# Side-chain preferences of a minibinder against a bacterial nickel transporter

The site on this bacterial nickel transporter mixes aromatic side chains, charged groups and exposed loop backbone. A binder must cover the nonpolar surface while compensating the polar groups it takes out of water. The starting design is a 66-residue minibinder with two helices and a short C-terminal loop.

Target: MKKIGVVVLVTTLASSLFAHDLWVWGTQDKKLNVDMIYGHHFPAPEKIADERVSLFEPVKVIGEKETLSLKQVGEEAYHYEGDKLSKGAYLLNAYYKATPWIKTANGEWAMGKTRKDAKDVELCLIATMQGKALISVDGGDGKIISKTLDRGLEITPMFDSLKDIKEGKLLKFKLTLNGKAVKQAEVFGSYGGYASNDMASAAFAKTDLNGEFEFRPLKKGLWYLKSVVKNPTNDKDCETYQDKTTLIFEVK

Starting binder: SLQEELEELKEELYPEFEAFKAFAAELRRLHGELAEEIDKEAQKVAKVFADMYYTIFQLQQAGLPF

Modelled complex:
Amino acid sequence: MKKIGVVVLVTTLASSLFAHDLWVWGTQDKKLNVDMIYGHHFPAPEKIADERVSLFEPVKVIGEKETLSLKQVGEEAYHYEGDKLSKGAYLLNAYYKATPWIKTANGEWAMGKTRKDAKDVELCLIATMQGKALISVDGGDGKIISKTLDRGLEITPMFDSLKDIKEGKLLKFKLTLNGKAVKQAEVFGSYGGYASNDMASAAFAKTDLNGEFEFRPLKKGLWYLKSVVKNPTNDKDCETYQDKTTLIFEVK
Amino acid sequence: SLQEELEELKEELYPEFEAFKAFAAELRRLHGELAEEIDKEAQKVAKVFADMYYTIFQLQQAGLPF
């Protein structure tokens, strides 16, 4: 009771202190236009700092027949373009490569370092992030939407058609880390404009013993699901893996 | 530590969430004529739980630079 009351009070604190999420989303007009959204407020893209650009793989579009890397364009480093896609369903994929981060006792963070590189290290985390999106081009559909990448943390539909993604329909998903089910993990869901503060979420679930969870979107629009999972390493120089994932889809 | 306290709070909260969901499901089963109203009220409580869990999650992520 007392601890729950403390949580309620903290919900009004400033949101600028929170970590980045990684999303990916795009649409097609004359060309395929995709944003890698490395930031704090879905779906707003943010400039990616020059020193961080190399942490990311090029955004990919994954179709039934081929996977293509998109070209980054513009000075803000978040925007990608590709050739016009044919009618179909596709996956978009963004990937923040496994990167060690240390916090020293003075409270400072250093990118790309482990305990072997500094004194008085308070903690070391290896951060990895993966964004996925389900997109339809020209009203296309296909089983590609349930394809697993079998890399990193990912959320995958347990259904084969974008037609199932409707307001009020119970949707089933699986959470995997490097292809293995992640049990009893937290999953959050929300949509753009749900709330003005960063302490609100439209939905919450925990994965079961098979890494599965259910979600019923009660609002049309652009939704995401996200999860963050921590695991110990076998590395004395950096003790914790932290994996993040998102999945974007449109609810009709 | 703060992280340990936040983790303990999640462990205390989860049984309450599961108990609430079970209670709402039983009410819906017993009073099917009120299902729509029960669903509406249950959604309000479920959102409170979602917000509490997300607040804890965000506090656990606070200050991370990545």

All structures here are computed, so every effect on binding is a prediction rather than a measurement. Each candidate is made from, and compared with, the best design so far.

## 1. Pro65→Ala

Binder Pro65, in the terminal loop, rests against target Trp101 and Trp109, and its backbone hydrogen-bonds to target Arg52. Adding Pro65→Ala should make binding much weaker, and it is rejected. No reliable bound structure emerges. The proline ring probably both shapes the loop and supplies nonpolar surface to the tryptophans.

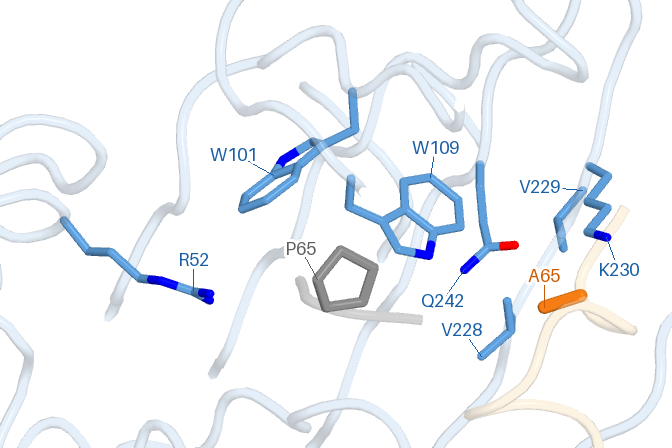
Pro65→Ala overlaid on the earlier pose near target Arg52, Trp101 and Trp109, with the old side chain gray, the new one orange and target residues blue. These views use one predicted model apiece and draw its polar contacts as dashes; the description keeps to bonds found in a majority of the models.

## 2. Asp51→Glu

Binder Asp51, in helix 2, touches target Ala200 and hydrogen-bonds to the Ser201 backbone. If Asp51→Glu were made, binding would probably be little changed, so Asp stays. The longer side chain bonds to target Tyr194 instead, while binder Thr55 loses its bond to the target Met199 backbone. These changes may roughly cancel.

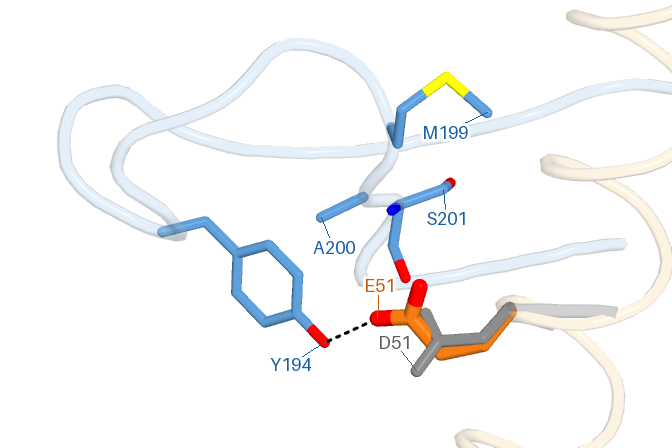
Asp51→Glu beside target Tyr194, Ala200 and Ser201.

## 3. Phe17→Leu

Binder Phe17, in helix 1, lies against target Phe204. Here Phe17→Leu keeps predicted binding steady and is not adopted. Leucine reaches the same partner, suggesting that this contact does not require an aromatic ring.

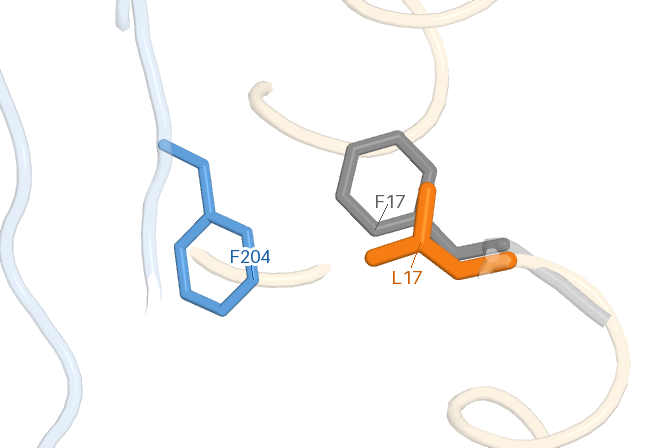
Phe17→Leu beside target Phe204.

## 4. Phe66→Leu

The binder's terminal Phe66 contacts target Trp101, Ala127, Met129 and Gln242, and forms a backbone hydrogen bond with His20. Phe66→Leu gives about equal predicted affinity, and Phe stays. Leucine exchanges target Met129 and Gln242 for Leu125, and its backbone bonds to His20, Tyr38 and Arg52. The pocket appears to accept either hydrophobic shape.

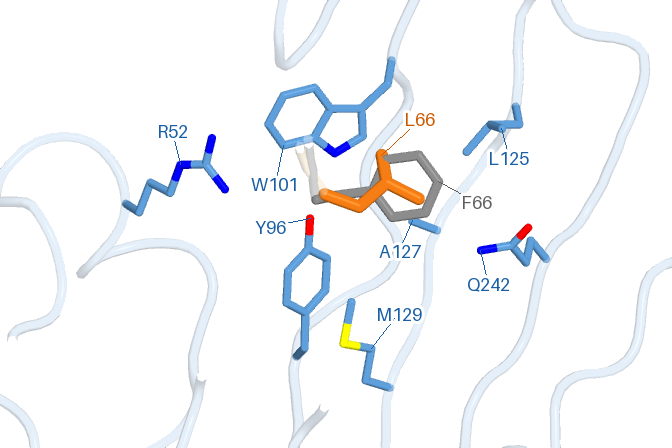
Phe66→Leu among target Trp101, Leu125, Ala127 and Met129.

## 5. Gly63→Ile

Binder Gly63, in the terminal loop, hydrogen-bonds through its backbone to target Leu17 and Trp109. Adding Gly63→Ile should weaken binding sharply, so it is discarded. The complex can no longer be modelled with confidence. A bulky, β-branched residue may lack the room or backbone freedom that this loop needs.

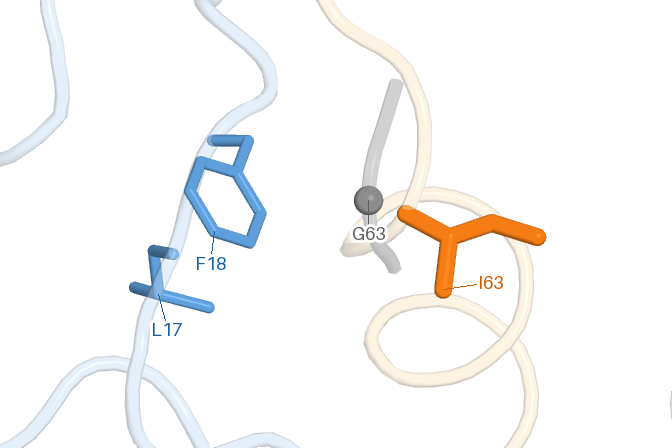
Gly63→Ile near target Leu17 and Phe18.

## 6. Asp51→Val

Binder Asp51 still meets target Ala200 and the Ser201 backbone. With Asp51→Val, binding would probably be largely unaffected, and Asp remains. Valine makes no consistent target contact. Gains elsewhere, including a salt bridge from binder Asp39 to target Arg216, may offset the loss.

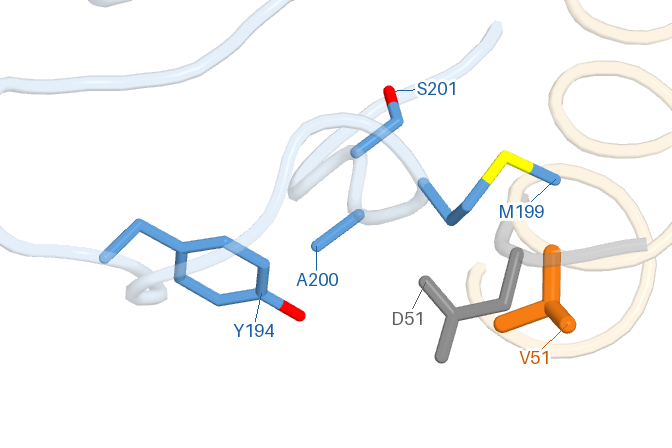
Asp51→Val beside target Ala200 and Ser201.

## 7. Tyr54→His

Binder Tyr54, in helix 2, contacts target Phe188 and the Met199–Ser201 loop, and hydrogen-bonds to Lys226. Here Tyr54→His raises predicted binding, and the candidate becomes the best design so far. Histidine keeps the Lys226 bond and adds one to the Met199 backbone, which binder Thr55 gives up. A compact ring that can both donate and accept hydrogen bonds plausibly suits this partly polar spot.

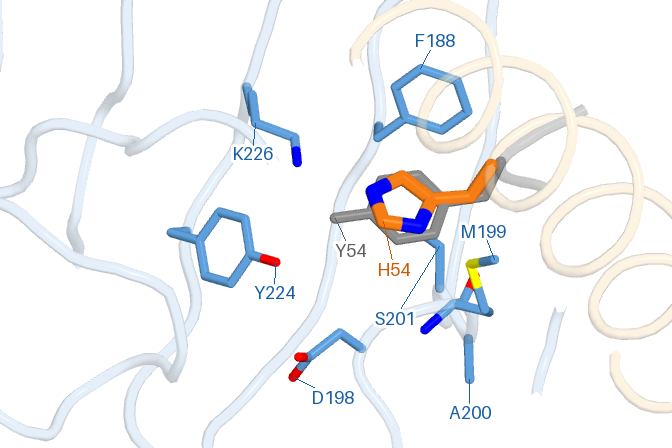
Tyr54→His among target Phe188, Met199, Ser201 and Lys226.

## 8. Lys10→Arg

Binder Lys10, in helix 1, lies along target Glu186 and forms a salt bridge with it. Lys10→Arg brings a predicted loss of affinity and is dropped. The salt bridge survives without the accompanying packing, and hydrogen bonds from binder Gln61 to target Gln242 and binder Gly63 to target Trp109 disappear. The broader guanidinium group may shift the binder slightly despite conserving the charge.

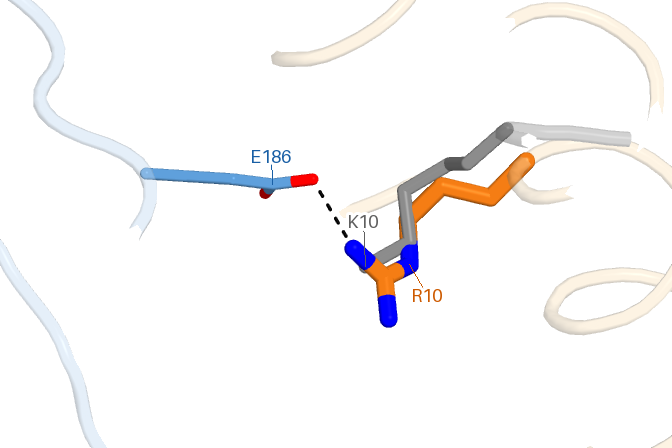
Lys10→Arg beside target Glu186.

## 9. Gln43→Phe + Tyr53→Leu

In helix 2, binder Gln43 touches target Leu218 and bonds to the Ala202 backbone, while binder Tyr53 contacts target Phe188 and Phe204. Adding Gln43→Phe + Tyr53→Leu should make binding tighter, and both are carried forward. Phe43 gives up the hydrogen bond but spans Leu218 and Trp223, and Leu53 retains both phenylalanine partners. Binder Tyr14 also gains contacts with target Glu186 and Phe204. Better nonpolar coverage is a plausible cause, but neither mutation can be credited alone.

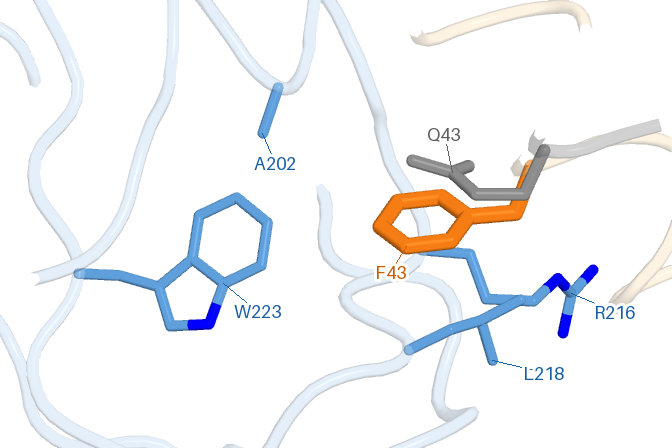
Gln43→Phe near target Ala202, Leu218 and Trp223.

## 10. Ala50→Tyr

Binder Ala50, in helix 2, faces target Ser201, Ala202 and Ala203. If Ala50→Tyr were made, binding would probably stay about the same, so Ala is retained. Tyrosine additionally reaches target Phe204, but binder Asp39 loses target Arg216 and binder Phe43 loses target Trp223. The added bulk seems to trade one set of contacts for another.

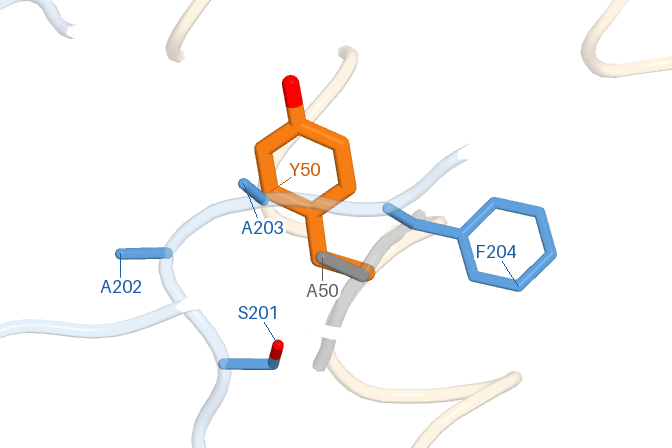
Ala50→Tyr along target Ser201 to Phe204.

## 11. Asp51→Thr

In the best design so far, binder Asp51 hydrogen-bonds to target Tyr194 and the Ser201 backbone. Here Asp51→Thr increases predicted binding and is kept. Threonine loses the Tyr194 bond, preserves the Ser201 bond and fits against Ala200. Binder Arg28 and Asp39 also gain contact with target Arg216 and Leu218, respectively. A neutral hydroxyl probably supplies the hydrogen bond at a lower desolvation cost than a carboxylate.

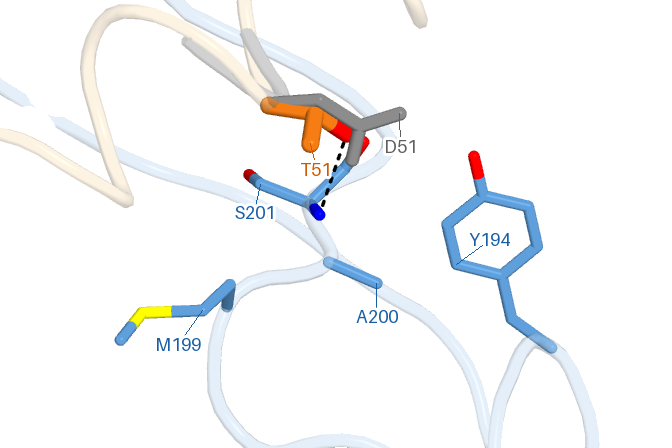
Asp51→Thr beside target Tyr194, Ala200 and Ser201.

## 12. Thr51→Val

Binder Thr51 now touches target Ala200 and bonds to the Ser201 backbone. Thr51→Val carries a predicted affinity loss, so Thr stays. Valine, similar in shape but lacking the hydroxyl, only grazes the target loop. Since valine earlier matched aspartate, the advantage likely comes from combining a hydrogen bond with a small, uncharged side chain.

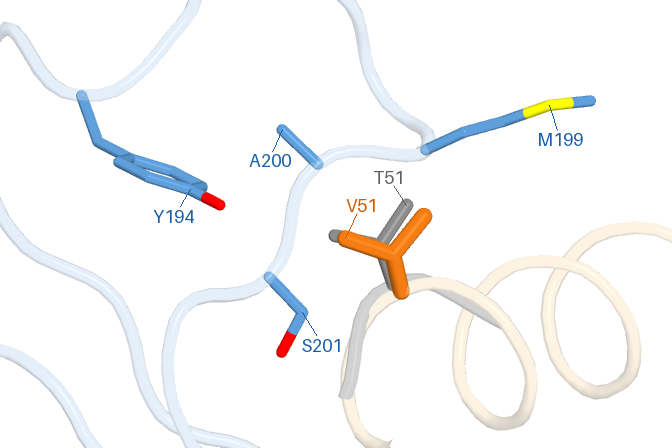
Thr51→Val beside target Tyr194, Met199 and Ser201.

## 13. Phe17→Tyr

Binder Phe17 remains against target Phe204. Adding Phe17→Tyr should make little difference to binding, and it is not adopted. The ring keeps its contact, and the hydroxyl finds no target partner. As with leucine, a sizeable nonpolar surface appears sufficient.

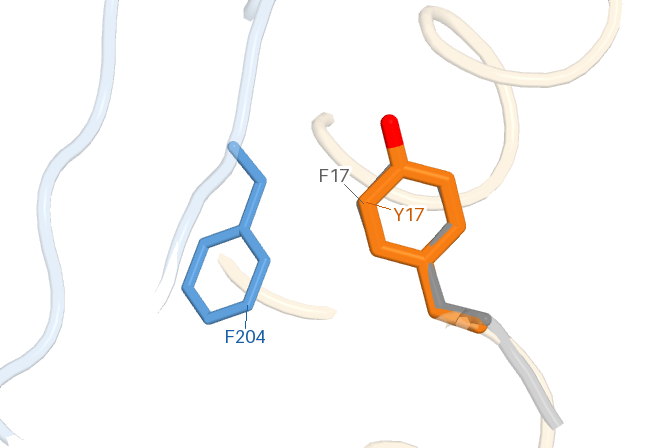
Phe17→Tyr beside target Phe204.

## 14. Arg28→Ile

Binder Arg28, in helix 1, lies against target Arg216 despite their like charges. If Arg28→Ile were made, binding would probably be severely compromised, and it is rejected. No dependable pose is found, and the contacts do not explain so large an effect. Arginines can stack, and Arg28 might also support the binder's fold.

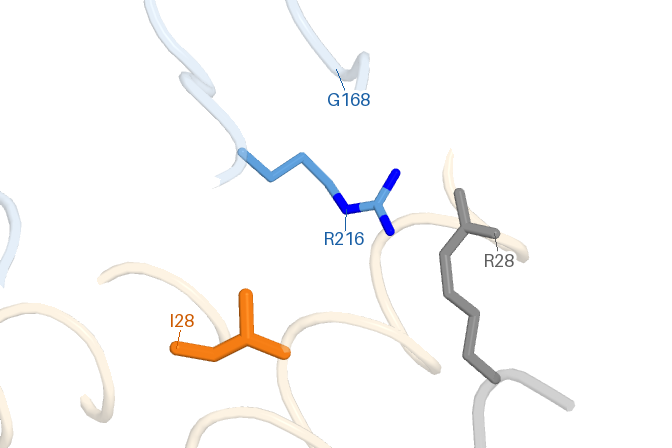
Arg28→Ile overlaid on the earlier pose near target Gly168 and Arg216.

## 15. Asp39→Phe

Binder Asp39, in helix 2, forms a salt bridge with target Arg216 and touches Leu218. Here Asp39→Phe greatly lowers predicted binding and is discarded. Phenylalanine only brushes Arg216, while binder Phe43 loses target Trp223 and binder Ala50 loses target Ala202. Removing the counter-charge and adding bulk probably unseats this part of the helix.

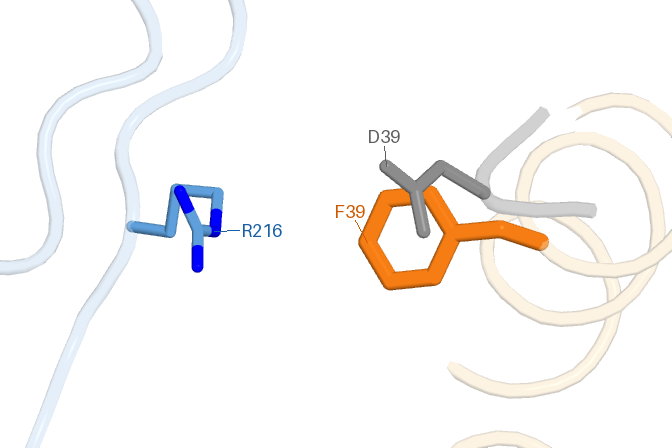
Asp39→Phe near target Arg216, with the previous binder overlaid on the new pose.

## What the target favors

The best design overall is candidate 11, carrying Gln43→Phe + Asp51→Thr + Tyr53→Leu + Tyr54→His. Its interface is modelled with confidence, and its predicted binding is far better than that of the starting design.

Final binder: SLQEELEELKEELYPEFEAFKAFAAELRRLHGELAEEIDKEAFKVAKVFATMLHTIFQLQQAGLPF

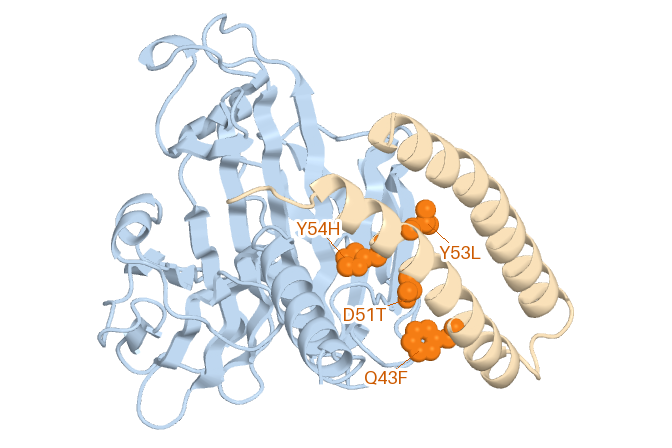
The final complex, with the target pale blue, the binder pale orange and the side chains that differ from the start as orange spheres.

Binder helix 2 carries much of the interface. The predictions favor His54 between target Met199 and Lys226, and small, neutral, hydrogen-bonding Thr51 beside target Ser201. They favor hydrophobic Phe43 and Leu53, tested only together, against target Leu218/Trp223 and Phe188/Phe204. Binder Phe57 and Gln58 also contact the target but are untested.

In the binder's terminal loop, the predictions favor flexible Gly63 and rigid Pro65 near the target tryptophans. Among its charged residues, they favor Lys10 opposite target Glu186, and both Arg28 and Asp39 around target Arg216. Binder positions 17 and 66 tolerate the other large hydrophobic residues tried, and enlarging Ala50 brings no predicted gain.

The changes they disfavor are bulk at binder position 63, loss of the ring at 65, arginine at 10, loss of the hydroxyl at 51, and hydrophobic replacements at 28 or 39.